The starting design is a 63-residue minibinder with two helices, modelled against a DUF3298 domain-containing protein from Moraxellaceae. All structures and binding outcomes here are computed, not measured.

Target: MTLMKHKSLSGICLTALMTLMAAQAHAQDLYMAKYYPKVNEKLFDSCGQICPEIDYYFVQTGEAWLDAIINKDVTAAIAMVDDNQDKTQAKKWQEFTRNAMPIDSQYTQLLNTAISRLIAENKTMLAARGKDFDSSIAPVQIMAKPIYLGHKNDLELFATEFYQFTGGAHGISTTTYYVFDMRQKKQLSLVDVLLPQQKTKLEALVKAQFIQYLKTHDINANAHFSTWPFSLTDNYTFTRQGMTFLYQPYEIGFYALGTPQLTVPYSQLNGIVKPQYLKRYDYDK

Starting design: RRRRRRRRRRIKLLEELMQMRRILKFLLFILSRRNGKNPDRLKKLKKKMKKMMKKAQKEIEKI

Predicted structure:
């Protein structure tokens, strides 16, 4: 009676699976869906065969507060909203991103306006290059792509990769890390994970990693620091090996130095990072 | 041959200068959007990149 075994096992397995899923909900990776907001596709009719390359998506994780944080940054990168240049636009932007889902009509209008501007900028750039007979012409490119990095206990780890090309020899890539505490439903700043008054000690440890990074690039550290002062970034995440700090281009060195990713091993973080963020799960990988 | 190398160097420096201006604008935008931003870090980055742009400008004037 093979069918009766399947029915009984399915019923028991389904009940046990539902109980197991509820008990393990805190241990599983967060589901991240990509979402492509609707825009006015007719805007691209005006650029013909050479359109700007606008490549982005939003996240949908089931956590609206988390999605809003990431999708605000994605939208801002496409729209190039600068809070410091226009206080009226900055206030309107803050209201939209704080209270609205990324797919509402206000986000769509903002994205359509940004697309129109990018098309105009692309036309201007390509027209200027028309006098440069010897060069290959790439269009304006802008990218904003959130990436799920996994979890560490109750922390969910994300990055958003940004890219911009508006002419010249190359574009510029940046990476922003996010550390989300699912218990508090909050993004954790660097200070939030540190014990009191430990920033200076952490900075020294990250600088030691950067000195080693300079050595592997055959760069004299003392000469480098006379031109490029070091400072601690708040752009951090947790990795298997430790706490990783990522510097954007030009922050602590010249462009060819890249984007240093400097990892302080967990063994060096006792007395610096709050113990709850150093728990035993670091040993699994 | 030397005149060609000098002109190519001048063009490279001009392209680097324009690219540095665009990069500074983008980095300031990216970095200014973080909660808990450090205004001193933004000022240091702006000052450093402005110094690099002034240096590149002076090199162009020599050529």
């Amino acid at each position: 009676m093979t069918l009766m075994k399947h029915k009984s096992l399915s019923g028991i397995c389904l009940t046990a699976l539902m109980t197991l899923m509820a008990a393990q909900a805190h241990a599983q990776d967060l589901y991240m869906a990509k979402y492509y907001p609707k825009v006015n596709e007719k805007l691209f009719d005006s650029c013909g065969q050479i359109c700007p390359e606008i490549d982005y998506y939003f996240v949908q994780t089931g956590e609206a507060w988390l999605d809003a944080i990431i999708n605000k940054d994605v939208t801002a990168a496409i729209a190039m909203v600068d809070d410091n240049q226009d206080k009226t636009q900055a206030k309107k932007w803050q209201e939209f991103t704080r209270n609205a889902m990324p797919i509402d009509s206000q986000y769509t209008q903002l994205l359509n306006t940004a697309i129109s501007r990018l098309i105009a900028e692309n036309k201007t750039m390509l027209a200027a290059r028309g006098k440069d007979f010897d060069s290959s012409i790439a269009p304006v490119q802008i990218m904003a792509k959130p990436i799920y990095l996994g979890h560490k206990n109750d922390l969910e780890l994300f990055a958003t990769e940004f890219y911009q090309f508006t002419g010249g020899a190359h574009g510029i890539s940046t990476t922003t890390y996010y550390v989300f505490d699912m218990r508090q439903k909050k993004q954790l700043s660097l200070v939030d994970v540190l014990l009191p008054q430990q920033k200076t000690k952490l900075e020294a440890l990250v600088k030691a990693q950067f000195i080693q990074y300079l050595k592997t690039h055959d760069i004299n550290a003392n000469a480098h620091f006379s031109t490029w002062p070091f400072s601690l970034t708040d752009n951090y995440t947790f990795t298997r090996q430790g706490m990783t700090f990522l510097y954007q281009p030009y922050e602590i060195g010249f462009y060819a130095l890249g984007t240093p990713q400097l990892t302080v091993p967990y063994s060096q973080l006792n007395g610096i990072v709050k113990p709850q963020y150093l728990k035993r799960y670091d040993y699994d990988k | 041959r030397r005149r060609r190398r000098r002109r190519r160097r001048r063009i490279k420096l001009l392209e680097e200068l324009m690219q540095m201006r665009r990069i500074l604008k983008f980095l300031l935008f990216i970095l200014s959007r973080r909660n808990g931003k450090n205004p001193d870090r933004l000022k240091k980055l702006k000052k450093k990149m402005k110094k690099m742009m002034k240096k590149a400008q002076k090199e162009i004037e020599k050529i």

The binder's first helix lays Ile23, Phe26, Leu27 and Ile30 across target strand residues Phe162 and Ile172 and the loop at Tyr250. Its second helix meets the target's Trp228, Tyr250 and Glu251.

Round 1 changes glutamine 19 to serine, phenylalanine 26 to leucine and leucine 31 to histidine: a worse binder, by prediction. In the running best, these first-helix residues respectively hydrogen-bond to target His170, cover the strands around Phe162, and touch Glu251. The variant has no reliable placement, so the loss cannot be traced to one change.

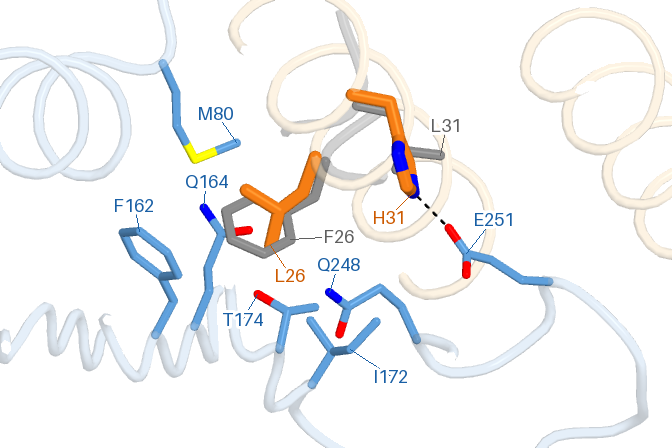
Phenylalanine 26 to leucine and leucine 31 to histidine near target Phe162, Ile172 and Glu251, with old side chains gray, new ones orange and target residues blue. The close-ups each come from a single predicted structure, whose polar contacts are dashed; the text goes by what most predictions agree on, which may be fewer bonds.

In round 2, adding glutamine 19 to methionine, phenylalanine 26 to leucine and arginine 34 to glycine should make binding weaker. The model again finds no dependable fit. Methionine lacks glutamine's polar amide, leucine offers less surface than a ring, and glycine cannot reach target Thr176 or Tyr177 as arginine does. Any of these could contribute.

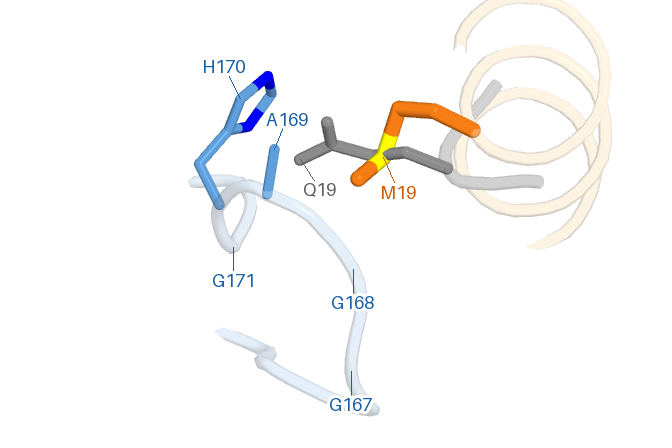
Glutamine 19 to methionine beside the target loop from Gly167 to Gly171.

Carrying leucine 28 to valine in round 3, the binder forms a predicted interaction that roughly matches that of the running best. Neither side chain keeps contact with the target, which probably explains the indifference. Leucine stays.

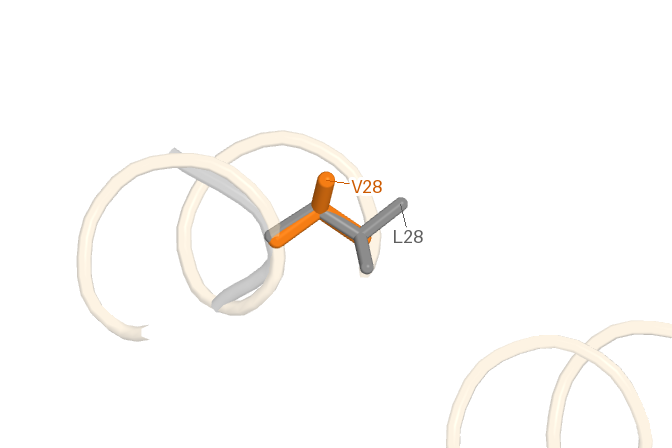
Leucine 28 to valine, with no target residue close enough to draw.

Round 4 makes phenylalanine 26 to histidine, leucine 27 to proline and arginine 41 to lysine, and the computed call is worse. No trustworthy pose emerges. Proline tends to break helices, and here replaces a leucine resting on target Pro249 and Tyr250. However, the ring at 26 also turns polar, and the arginine pairing with target Asp234 and Glu251 is replaced, so the cause is unresolved.

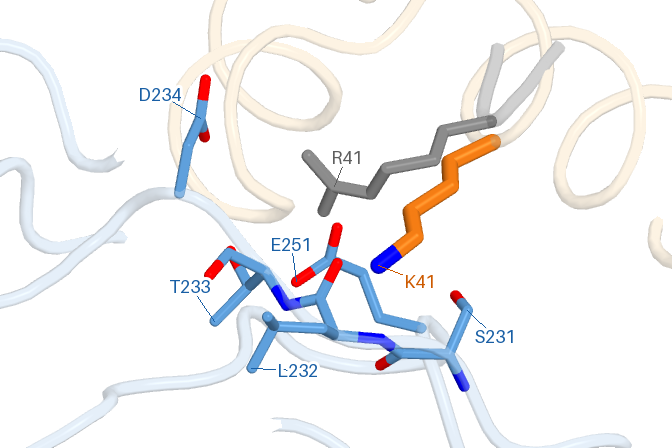
Arginine 41 to lysine, overlaid on the earlier design's pose, near target Thr233, Asp234 and Glu251.

Round 5 tests glutamine 19 to serine alone, and the binder is likely tighter than the running best, by prediction. Serine trades the bonds to target His170 for one to the Gly167 backbone. Binder Glu15 gains a salt bridge with target Arg129, and binder Glu16 a hydrogen bond to the Ala169 backbone. The shorter side chain may let the helix settle against this glycine-rich loop. Serine is kept, and the loss in round 1 seems to involve its companions.

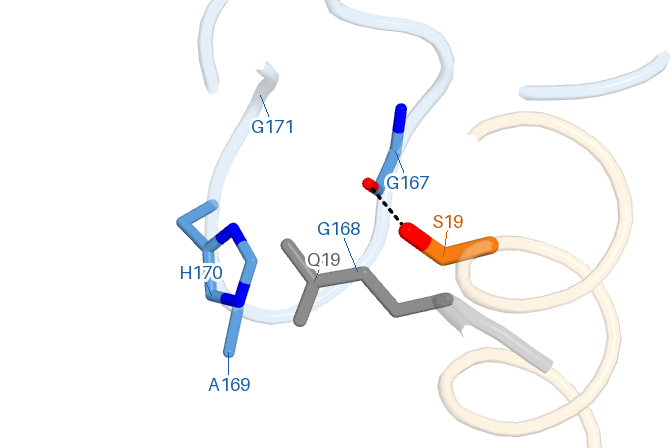
Glutamine 19 to serine beside target Gly167, Ala169 and His170.

Under round 6's arginine 8 to lysine, phenylalanine 29 to histidine and serine 32 to lysine, interaction with the target is predicted to be largely unaffected. Position 8 leaves target Asp132, and position 32 loses a marginal touch on Asp82. Histidine keeps a ring against target Ala76 and Met80 and bonds to the Ala76 backbone, perhaps offsetting lost contact with Val81. None is kept.

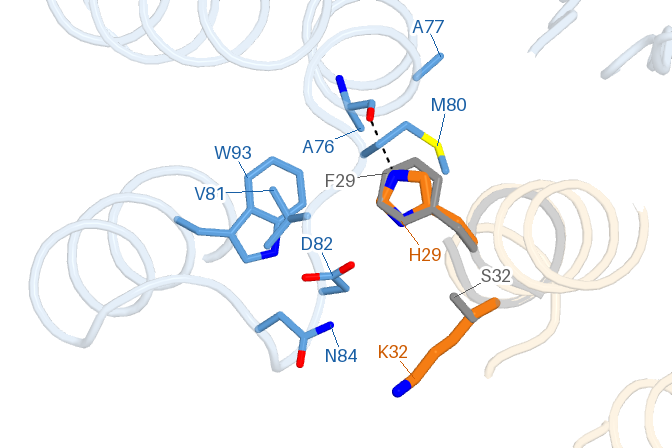
Phenylalanine 29 to histidine and serine 32 to lysine near target Ala76, Met80 and Asp82.

Round 7 is arginine 22 to lysine: no real change in predicted binding. Lysine still lies against target Thr166 but loses the hydrogen bond to its backbone, suggesting that bond is dispensable. Arginine stays.

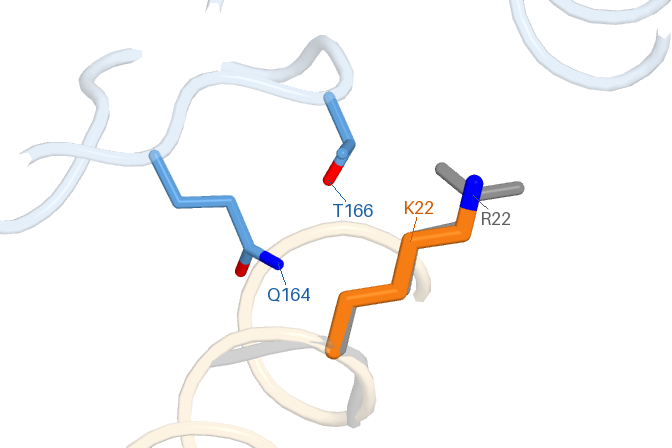
Arginine 22 to lysine near target Gln164 and Thr166.

Introducing phenylalanine 26 to lysine in round 8 should make binding far weaker. The ring sits among target Met80, Phe162, Gln164 and Ile172, and without it the model cannot place the binder confidently. This mostly nonpolar patch probably needs broad coverage and accepts a charge poorly, consistent with the losses in rounds that include leucine or histidine here.

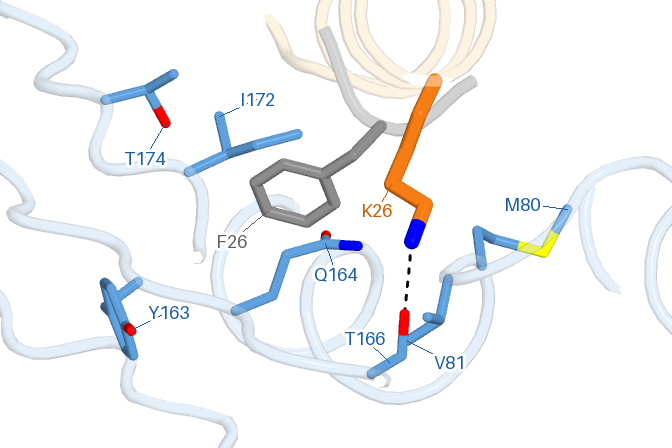
Phenylalanine 26 to lysine among target Met80, Gln164, Ile172 and Thr174.

With isoleucine 30 to phenylalanine, aspartate 40 to alanine and lysine 44 to glutamine in round 9, the modelled interaction is weaker than that of the running best. The new ring adds target Ala77 to the existing Phe162 contact, Gln44 reaches target Pro229, and position 40 stays clear. Yet binder Glu15 and Glu16 lose their bonds to the target, perhaps because added bulk shifts the helix.

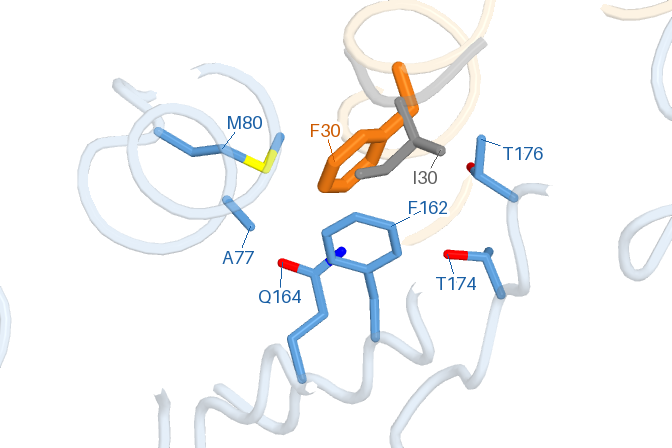
Isoleucine 30 to phenylalanine near target Ala77, Phe162 and Thr174.

For round 10's leucine 14 to arginine, arginine 33 to tyrosine and arginine 34 to phenylalanine, the computed call is better. Position 14 makes no lasting contact either way. Tyr33 replaces a salt bridge to target Asp73 with a hydrogen bond and leans on Ala76. Phe34 gives up arginine's polar links, including one to target Asp234, and lies against Asp73, Phe162 and Thr176. The rings plausibly extend the nonpolar interface, though neither is tested alone. All three changes carry forward.

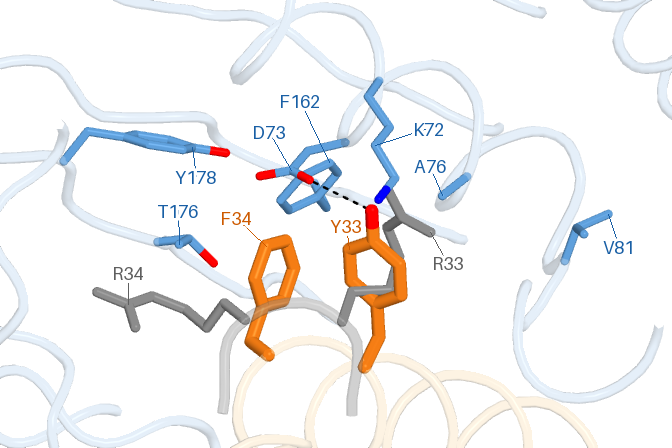
Arginine 33 to tyrosine and arginine 34 to phenylalanine near target Asp73, Ala76, Phe162 and Thr176.

Round 11 tests isoleucine 30 to phenylalanine alone, and the prediction is a looser binder than the running best. The ring keeps target Phe162 and Thr174 and adds Gln248, but binder Glu16 loses its hold on target Gly168 and Ala169. As in round 9, extra local contact accompanies a loss farther along the helix, suggesting the ring is too large.

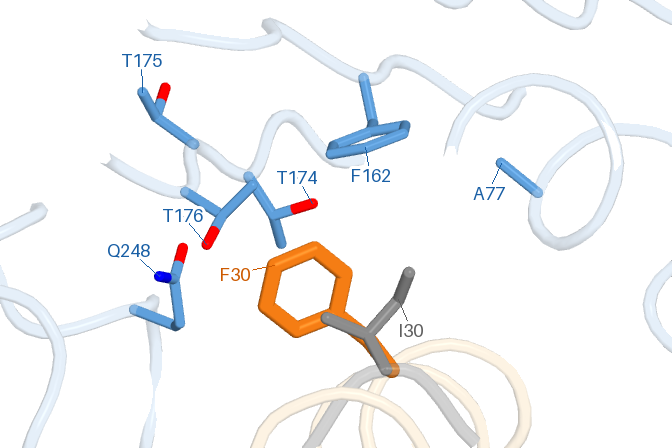
Isoleucine 30 to phenylalanine near target Phe162, Thr174 and Gln248.

Under round 12's glutamate 16 to aspartate, methionine 18 to arginine, lysine 44 to glutamine and leucine 45 to serine, interaction with the target is predicted to be favoured. Asp16 preserves the bond to target Ala169 with a shorter side chain, and Arg18 grazes target Ala128. On the second helix, Gln44 reaches target Pro229 and Ser45 stays against Glu251. Binder Ser19 and Arg41 gain hydrogen bonds to target Thr166 and Thr233, while other bonds lapse. Shorter polar side chains may allow closer seating, but credit belongs to the set, which is kept.

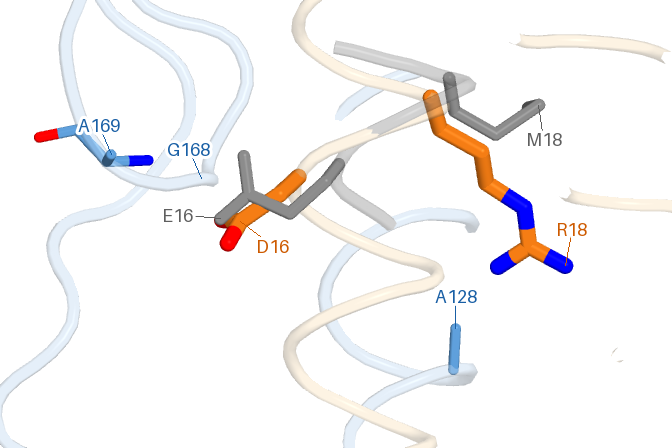
Glutamate 16 to aspartate and methionine 18 to arginine near target Ala128, Gly168 and Ala169.

Round 13 brings arginine 8 to methionine, phenylalanine 29 to leucine and methionine 49 to leucine: a much worse binder, by prediction. Position 8 remains marginal. Leu29 holds only target Met80, where the ring also covers Ala76, Val81 and Asp82, and Leu49 only skims target Tyr250. Binder Glu15 also loses target Arg129. Thinner packing on both helices may be responsible, and new polar bonds from binder Arg22 and Lys25 do not compensate.

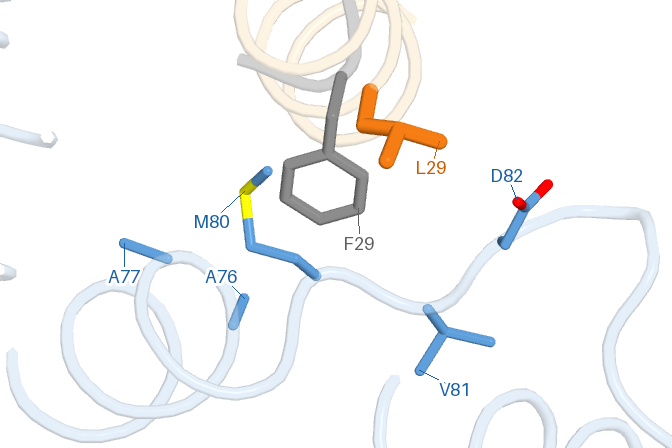
Phenylalanine 29 to leucine near target Ala76, Met80, Val81 and Asp82.

In round 14, adding aspartate 16 to serine, isoleucine 23 to leucine, leucine 24 to valine and leucine 31 to isoleucine should make binding far weaker. The original residues respectively meet target Ala169, Ile172, Tyr250 and Gln248, and the variant has no dependable pose. The nonpolar swaps look mild, but altered branching may spoil a close fit. Their effect cannot be separated from losing the aspartate.

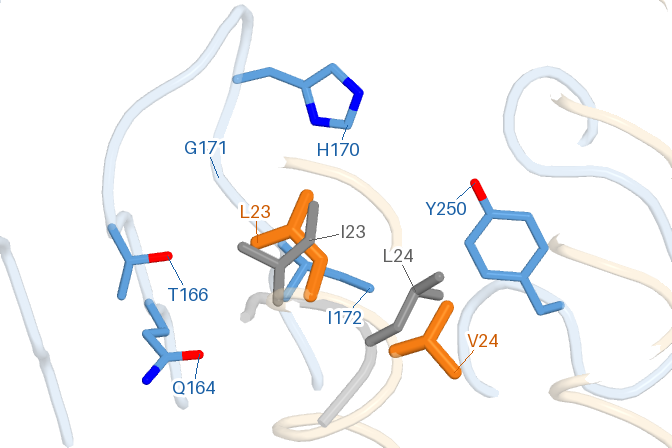
Isoleucine 23 to leucine and leucine 24 to valine near target Ile172 and Tyr250.

Carrying arginine 22 to lysine, leucine 31 to phenylalanine and methionine 49 to isoleucine in round 15, the binder forms a stronger predicted interaction than the running best. The partners stay the same: target Thr166 for position 22, Gln248 and Glu251 for 31, and Tyr250 for 49. Binder Glu15 and Ser32 gain hydrogen bonds to the target's Gly168 backbone and Asp82. Since Lys22 alone is neutral in round 7, better packing at 31 or 49 is the likelier cause, though the contacts do not settle it. All three are kept.

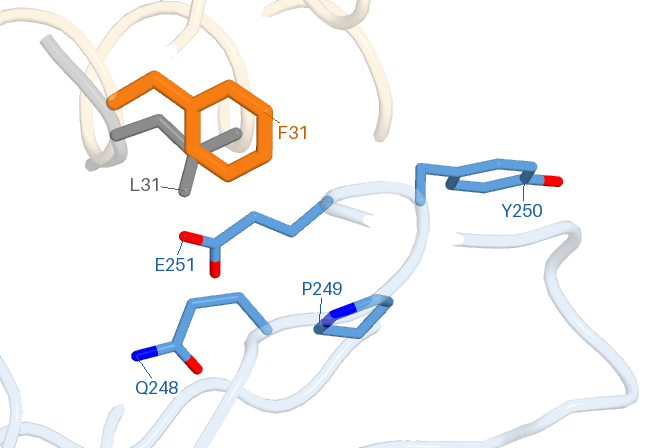
Leucine 31 to phenylalanine beside target Gln248, Pro249, Tyr250 and Glu251.

This design, combining rounds 5, 10, 12 and 15, is the best overall, with a confidently modelled interface and far better predicted binding than the start.

Final design: RRRRRRRRRRIKLREDLRSMRKILKFLLFIFSYFNGKNPDRLKQSKKKIKKMMKKAQKEIEKI

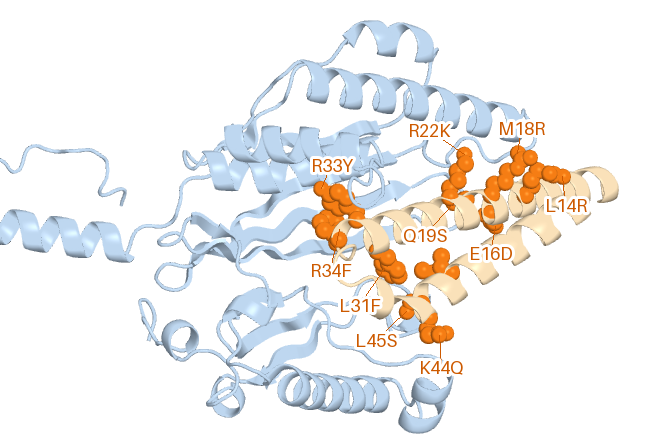
The final complex, with the target pale blue, the binder pale orange and side chains that differ from the start as orange spheres.

The predictions favour a nonpolar binder face over the target's strands and Tyr250 loop: phenylalanine at 26, isoleucine at 23 and 30, and leucine at 24 and 27. Rings at binder positions 29, 31, 33 and 34 surround it, although their support comes from combined changes. The target's glycine-rich loop suits short polar side chains, most clearly binder Ser19, with Asp16 alongside and Glu15 pairing with target Arg129. On the second helix, the favoured design holds Arg41 and Ser45 at target Glu251, and Ile49 and Met52 on Tyr250. The predictions argue against lysine at 26 and phenylalanine at 30 and, less directly, against proline at 27, losing the ring at 29, or reshaping several close-packed side chains at once.